# Designing a minibinder for holo-[acyl-carrier-protein] synthase

How can a small helical protein cover exposed phenylalanines and valines while also satisfying the arginines, lysines and glutamate around them? This is the problem posed by a site on holo-[acyl-carrier-protein] synthase from Listeria monocytogenes serotype 4a. All structures and outcomes here are predictions from a modeled interface, not measurements.

Target: MIKGIGLDMIDLERVKQVVEKNPRFIERVLTEKEIKQFEKYEGNRKIEFLAGRFAAKEAYAKANGTGFGKHLSFTDVEILQVEDGRPHVTLPANAGENVFVSITHTARSAAAQVIIEI

Starting binder: QNLFLFSKEELEEAKDFLQVYGLNDDGGFDREILRRVVDQVLPRYPEEEKKELFDSLSSKPFTDETFDEVAEEFLQ

This is the structural model for those sequences.
Amino acid sequence: MIKGIGLDMIDLERVKQVVEKNPRFIERVLTEKEIKQFEKYEGNRKIEFLAGRFAAKEAYAKANGTGFGKHLSFTDVEILQVEDGRPHVTLPANAGENVFVSITHTARSAAAQVIIEI
Amino acid sequence: QNLFLFSKEELEEAKDFLQVYGLNDDGGFDREILRRVVDQVLPRYPEEEKKELFDSLSSKPFTDETFDEVAEEFLQ
Repeated sequence: MIKGIGLDMIDLERVKQVVEKNPRFIERVLTEKEIKQFEKYEGNRKIEFLAGRFAAKEAYAKANGTGFGKHLSFTDVEILQVEDGRPHVTLPANAGENVFVSITHTARSAAAQVIIEI
Repeated sequence: QNLFLFSKEELEEAKDFLQVYGLNDDGGFDREILRRVVDQVLPRYPEEEKKELFDSLSSKPFTDETFDEVAEEFLQ
């Protein structure tokens, strides 16, 4: 049974501009484990990774039905790339829920979809 | 209007998130995004004071300049 579906898309240039102005934005969005993956990329690939995770976490919050705010922050959601290259939601780990994520980008945008199955 | 106790760090955090989300077609910020960012940055502030900040921010079209003016009214 599907609990919810979320979709989000963001502009890569806006993410790039924020990171250039304030690099601490990275740790406000990414967990420590995600930062380790982020740091393996260079140049525009860092921005694509960060924007993709931002969009995916927004999509998660929409699918969850709560949005981000006082009870869910960006770092409460963790999405790690596993051996086959696919992203997986590793946090939150709620019993009885299966969470699926897909992330893509164009030259201008990152987009993600999340489905939460119960 | 009551002053909120934004730190400079919290104000910068709020502006960074709002910049990523972007402006509406009419040059203002989306009200739901404003509420969400305020709740995210100030999770422990009294709800009545957050409501006053939200109402003040959402009552007019925002530019970066008008956001700074409104935010300075609430900066300590």

Binder helix 1 lays F17, V20 and Y21 across the region of target F25 and F54, while helix 2 reaches target F68 and F74. Each mutant is built on and compared with the reference, the best design so far. Replacements carry forward only when a mutant becomes the reference.

## E to D at position 9, V to L at 20, Y to H at 21, P to D at 43

What follows from these replacements, mostly in helix 1?

Result: The mutant ranks worse. In the reference, V20 and Y21 cover target F54, and Y21 hydrogen-bonds to target E58. The mutant cannot be placed reliably, so the cause stays open.

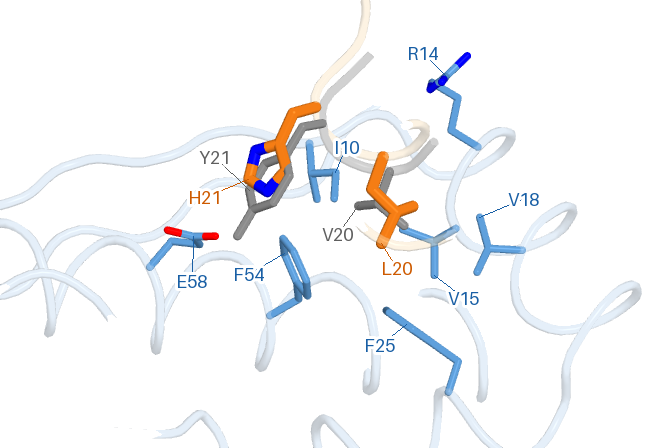
V to L at 20 and Y to H at 21 near target F54 and E58, with old side chains gray, new ones orange and target residues blue. The close-ups each come from a single predicted structure, whose polar contacts are dashed; the text goes by what most predictions agree on, which may be fewer bonds.

## Q to M at position 40

How does a flexible, nonpolar side chain fare in helix 2?

Result: It scores about level with the reference and is not kept. Glutamine rests against target F74; methionine also reaches F68, but the wider contact brings no clear predicted gain.

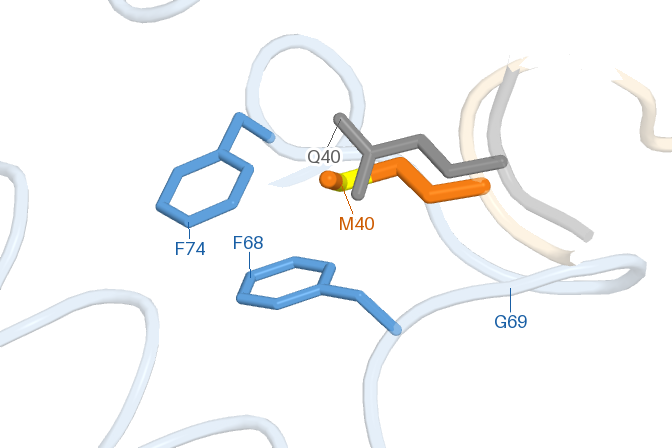
Q to M at 40, beside target F68 and F74.

## E to R at position 9, R to Q at 36, D to L at 39

What if charges change on both contacting helices?

Result: The predicted effect is strongly negative. Losing the salt bridges from E9 to target R24 and R36 to target E58 may contribute, but no dependable pose emerges.

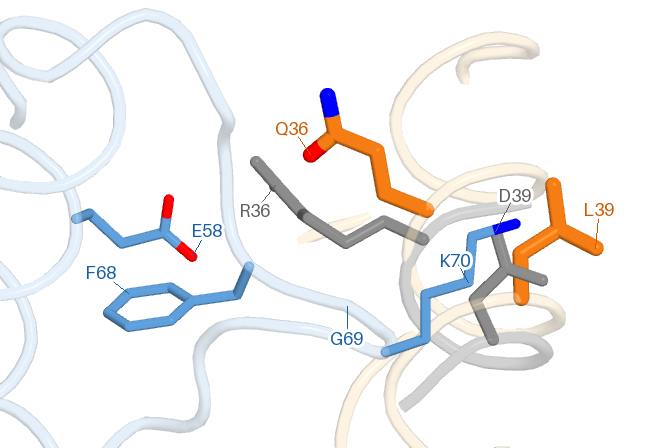
R to Q at 36 and D to L at 39, overlaid on the earlier pose near target E58 and K70.

## Q to V at position 40

What does a short, branched side chain do here?

Result: This mutant ranks better and becomes the reference. V40 keeps the contact with target F74, adds F68 and makes a backbone hydrogen bond with target R28. Its compact hydrocarbon plausibly suits the two rings.

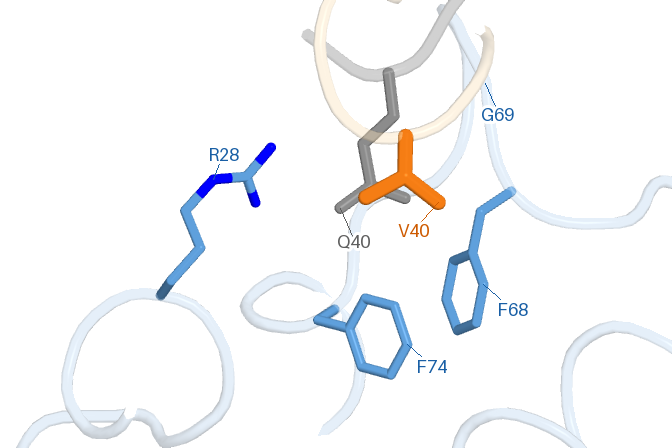
Q to V at 40, with target R28, F68 and F74.

## N to Y at position 24

Does an aromatic ring in this binder loop matter?

Result: The mutant scores below the reference. Neither residue holds a lasting target contact, and binder D25 gains a salt bridge to target R14, so the contacts do not explain the drop.

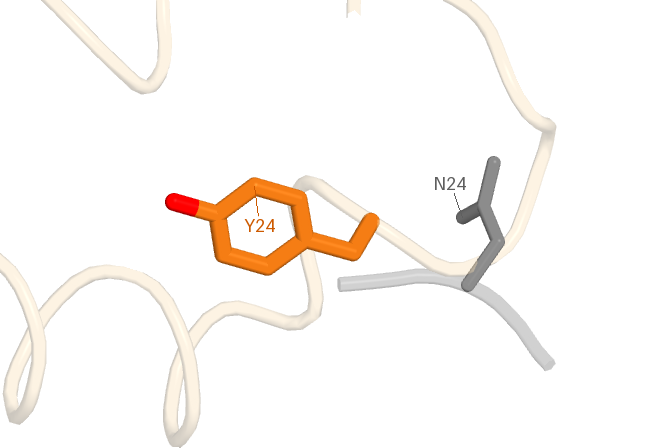
N to Y at 24, with the old binder overlaid on the new pose.

## D to Y at position 16, F to W at 17, L to E at 23, P to H at 43

How do larger rings in helix 1 fare alongside loop replacements?

Result: The mutant is a far poorer predicted binder. F17 normally nestles among target F25, V29, F54 and F74. Tryptophan might crowd them, though the new pose is uncertain.

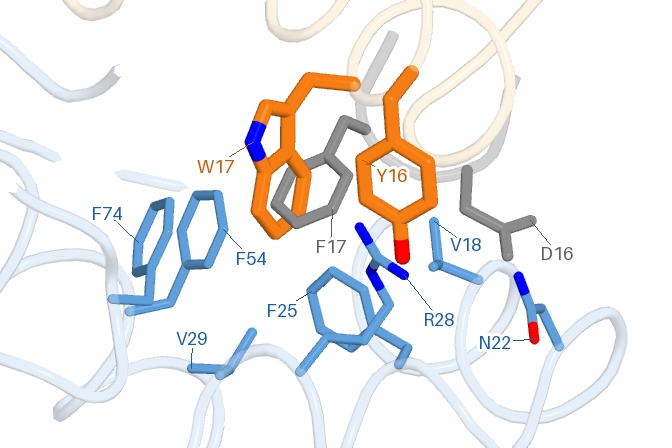
F to W at 17 and D to Y at 16, near target N22, F25 and F54.

## E to R at position 13, D to S at 16, N to V at 24

What happens when helix 1 gives up two acids and the following loop changes?

Result: It ranks far worse. E13 and D16 pair with target R28 and K21 in the reference. Binder R13 could repel target R28, but there is no trustworthy pose to check.

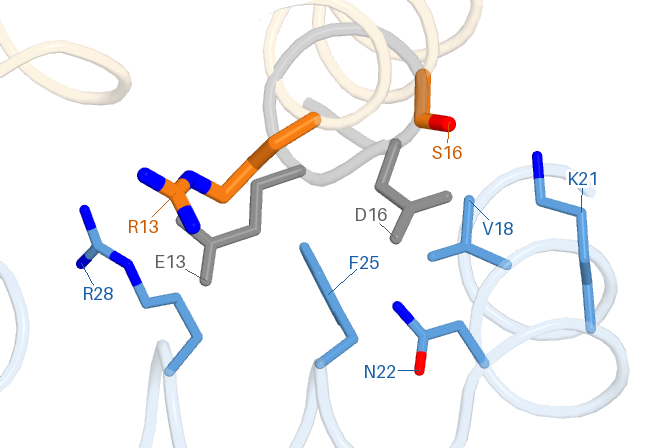
D to S at 16 and E to R at 13, overlaid on the earlier pose near target K21 and R28.

## A to I at position 14, D to S at 16, R to S at 36

What comes of two interface serines and a bulkier position 14?

Result: The mutant scores above the reference and takes its place. S16 gives up the salt bridge to target K21 but still meets N22 and F25. S36 hydrogen-bonds to the backbone of target F68 and removes a positive charge near target K62, possibly easing repulsion. I14 makes no stable contact, while binder E47 gains a salt bridge to target K70. No single replacement can be credited.

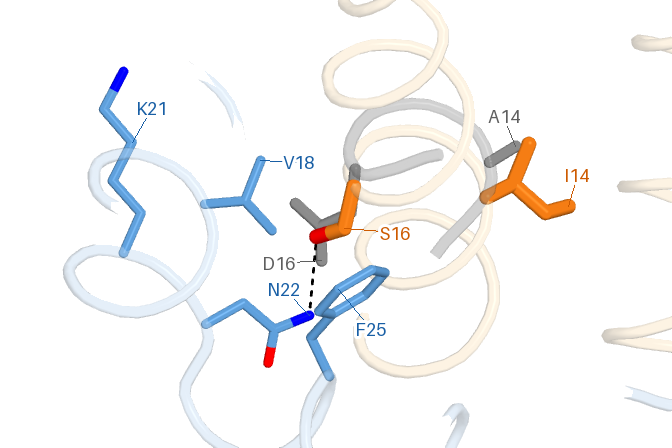
D to S at 16 and A to I at 14, with target K21, N22 and F25.

## S to E at position 16, F to W at 17, V to W at 41

How does the interface respond to added bulk on both helices?

Result: The mutant is far inferior by the score. Its placement is unresolved. Both mutants carrying W17 fare badly, which suggests limited room around F17 without isolating that replacement.

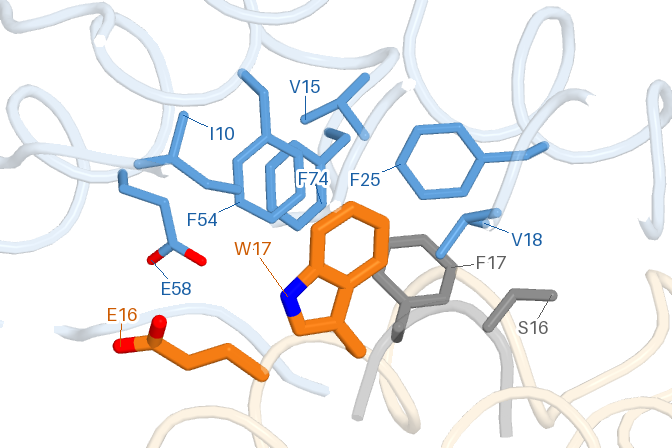
F to W at 17 and S to E at 16, near target F25, F54 and F74.

## E to D at position 13, Q to N at 19, V to M at 40

What if two helix 1 side chains shorten while position 40 lengthens?

Result: The predicted effect is positive, making this the reference. D13 keeps the salt bridge to target R28, adds one to R24 and hydrogen-bonds to N22. M40 extends its packing to target S73 and F74, while N19 stays peripheral. Since methionine alone earlier only matches glutamine, the shorter acid is a plausible contributor.

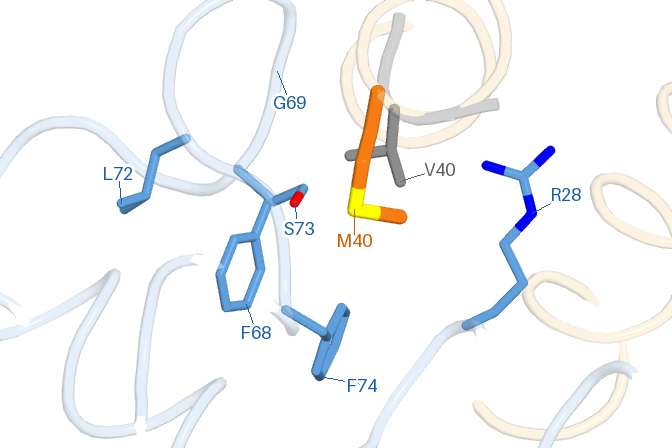
V to M at 40, with target F68, S73 and F74.

## E to D at position 9, D to L at 13, Y to A at 21, M to H at 40

What does reshuffling polar and nonpolar contacts do?

Result: The mutant scores far below the reference. L13 cannot form salt bridges with target R24 and R28, and A21 hardly reaches target F54 or E58. A new salt bridge from D9 and hydrogen bonds from H40 apparently fail to compensate.

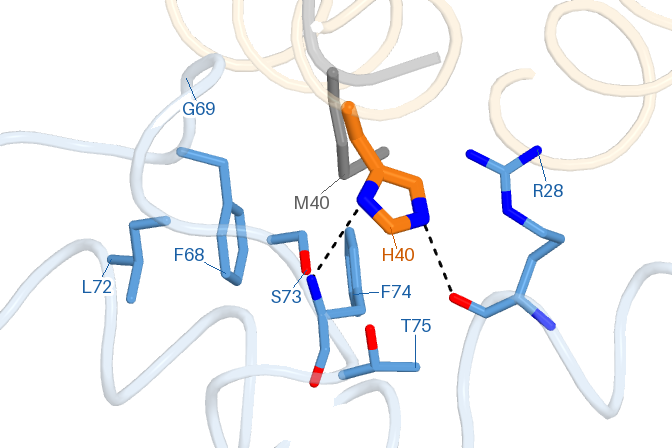
M to H at 40, with target R28, S73 and F74.

## F to M at position 29, E to R at 32, K to R at 50, F to Y at 62

Do positions without regular target contacts matter?

Result: This is a better predicted binder and the new reference. Binder Y21 regains a backbone hydrogen bond with target R14. However, R50 approaches the like-charged target K70 and the other replacements stay off the interface, leaving the gain largely unexplained.

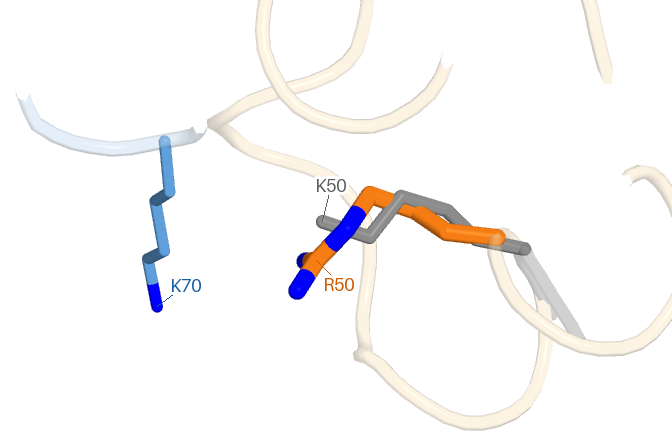
K to R at 50, near target K70.

## D to Y at position 13, N to D at 19, V to M at 20, Y to L at 21

How does a remodeled face of helix 1 compare?

Result: It ranks far worse. M20 adds contact with target I10, but Y13 forfeits the salt bridges to target R24 and R28, and L21 loses hydrogen bonds to target R14 and E58. The polar losses probably outweigh the extra packing.

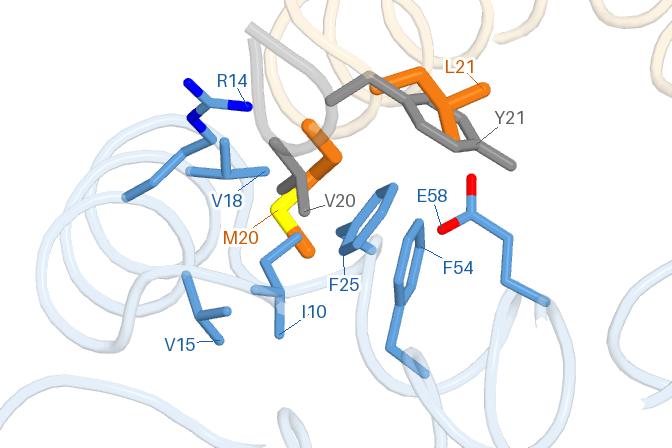
V to M at 20 and Y to L at 21, with target I10, F54 and E58.

## F to Q at position 17

What if an amide replaces this helix 1 ring?

Result: The predicted effect is strongly negative. F17 lies against target F25, R28, V29, F54 and F74; Q17 holds none of them. The binder shifts, and its D13 loses the bridge to target R28. This lone replacement points to F17 as a hydrophobic anchor.

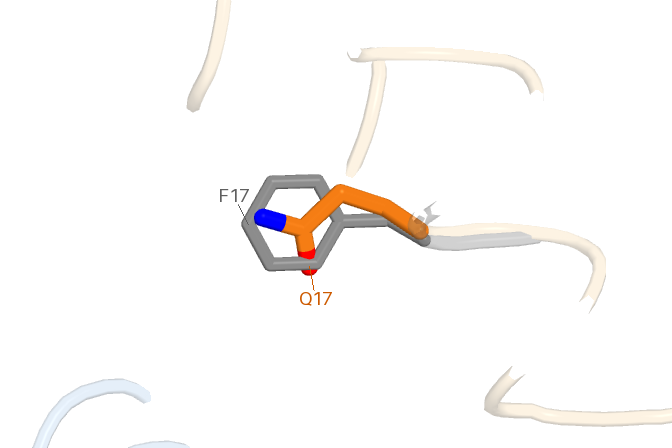
F to Q at 17, with the old binder overlaid on the new pose.

## S to N at position 36, D to E at 39, M to F at 40, P to L at 43

How do larger residues in and after helix 2 fare?

Result: The mutant is inferior by the score. Each position keeps its target partners, with F40 covering the same loop and F74 as methionine, so the contacts offer no clear reason.

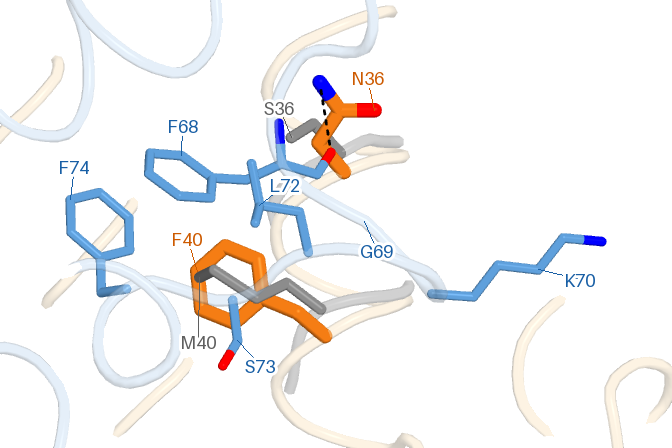
M to F at 40 and S to N at 36, with target F68 and F74.

## E to K at position 12, S to T at 16, R to H at 50

What follows from altered edge charges and a branched position 16?

Result: It scores far below the reference. T16 keeps the hydrogen bond to target N22, and K12 gains one to the backbone of target K21. Yet binder V20 loses target V15 and Y21 loses its bond with target R14, hinting that helix 1 sits less well.

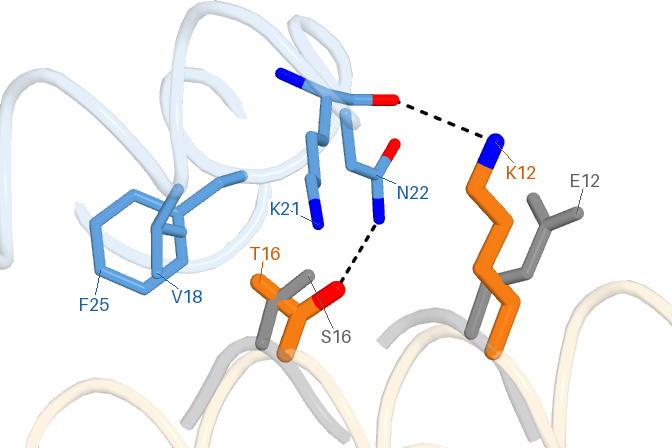
S to T at 16 and E to K at 12, with target K21 and N22.

## S to M at position 16, S to F at 36, M to S at 40

What if small polar and large nonpolar residues trade roles?

Result: The mutant is a much poorer predicted binder. M16 and F36 add packing but lose the hydrogen bonds to target N22 and F68, while S40 only grazes the patch that methionine covers. Either kind of loss could matter.

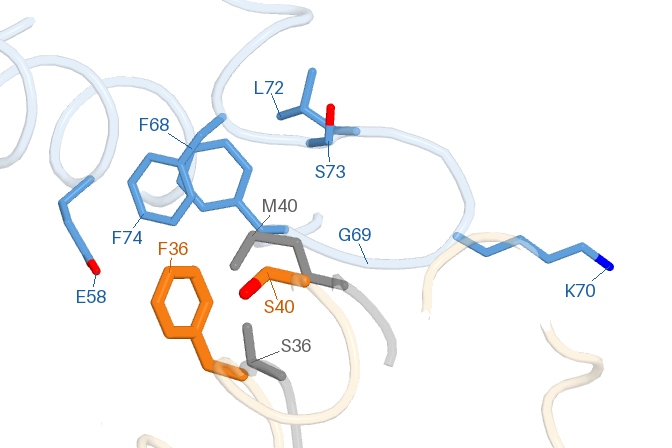
M to S at 40 and S to F at 36, with target E58, F68 and F74.

## E to H at position 12, S to M at 36, M to Y at 40

How do two rings and a methionine suit these helical positions?

Result: The mutant ranks far worse. H12 touches target N22, and Y40 bonds to the backbone of target R28 and F74 but leaves F68. M36 lacks serine's hydroxyl for bonding to target F68, so a poorer fit along that loop may contribute.

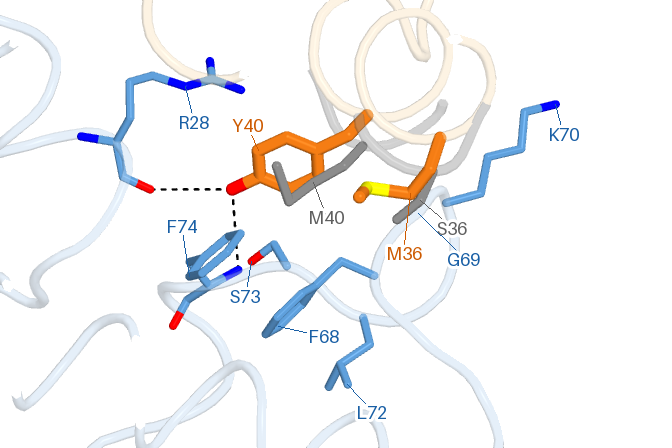
M to Y at 40 and S to M at 36, with target R28, F68 and F74.

## The resulting design

The best design ranks far better than the start and has a confidently modeled interface. It carries D13, I14, S16, N19, M29, R32, S36, M40, R50 and Y62.

Final binder: QNLFLFSKEELEDIKSFLNVYGLNDDGGMDRRILRSVVDMVLPRYPEEERKELFDSLSSKPYTDETFDEVAEEFLQ

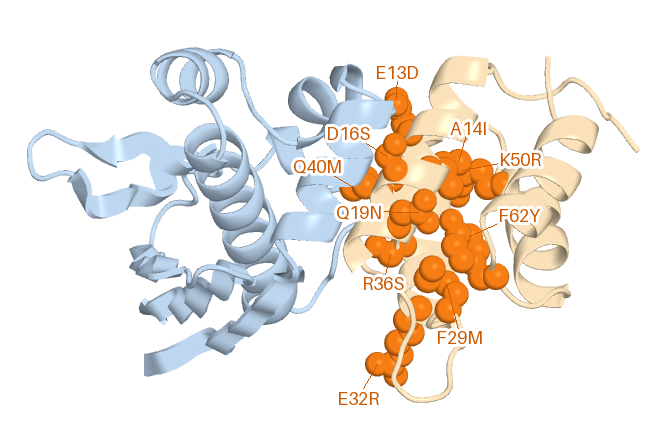
The final complex, with the target pale blue, the binder pale orange and side chains that differ from the start as orange spheres.

## What does this target want from a binder?

The predictions favor a hydrophobic center on helix 1: phenylalanine at 17, the best-supported requirement, and compact valine at 20. Tyrosine at 21 supplies both a ring for target F54 and a hydrogen bond to E58.

Around that center, they favor a short acid at 13 facing target R24 and R28, small hydrogen-bonding residues at 16 and 36, and a nonaromatic, nonpolar side chain at 40 beside target F68 and F74.

They disfavor glutamine at 17. On the less certain evidence of combined replacements, they also disfavor tryptophan there, losing the acid at 13 or tyrosine at 21, bulk at 16 or 36, and rings at 40.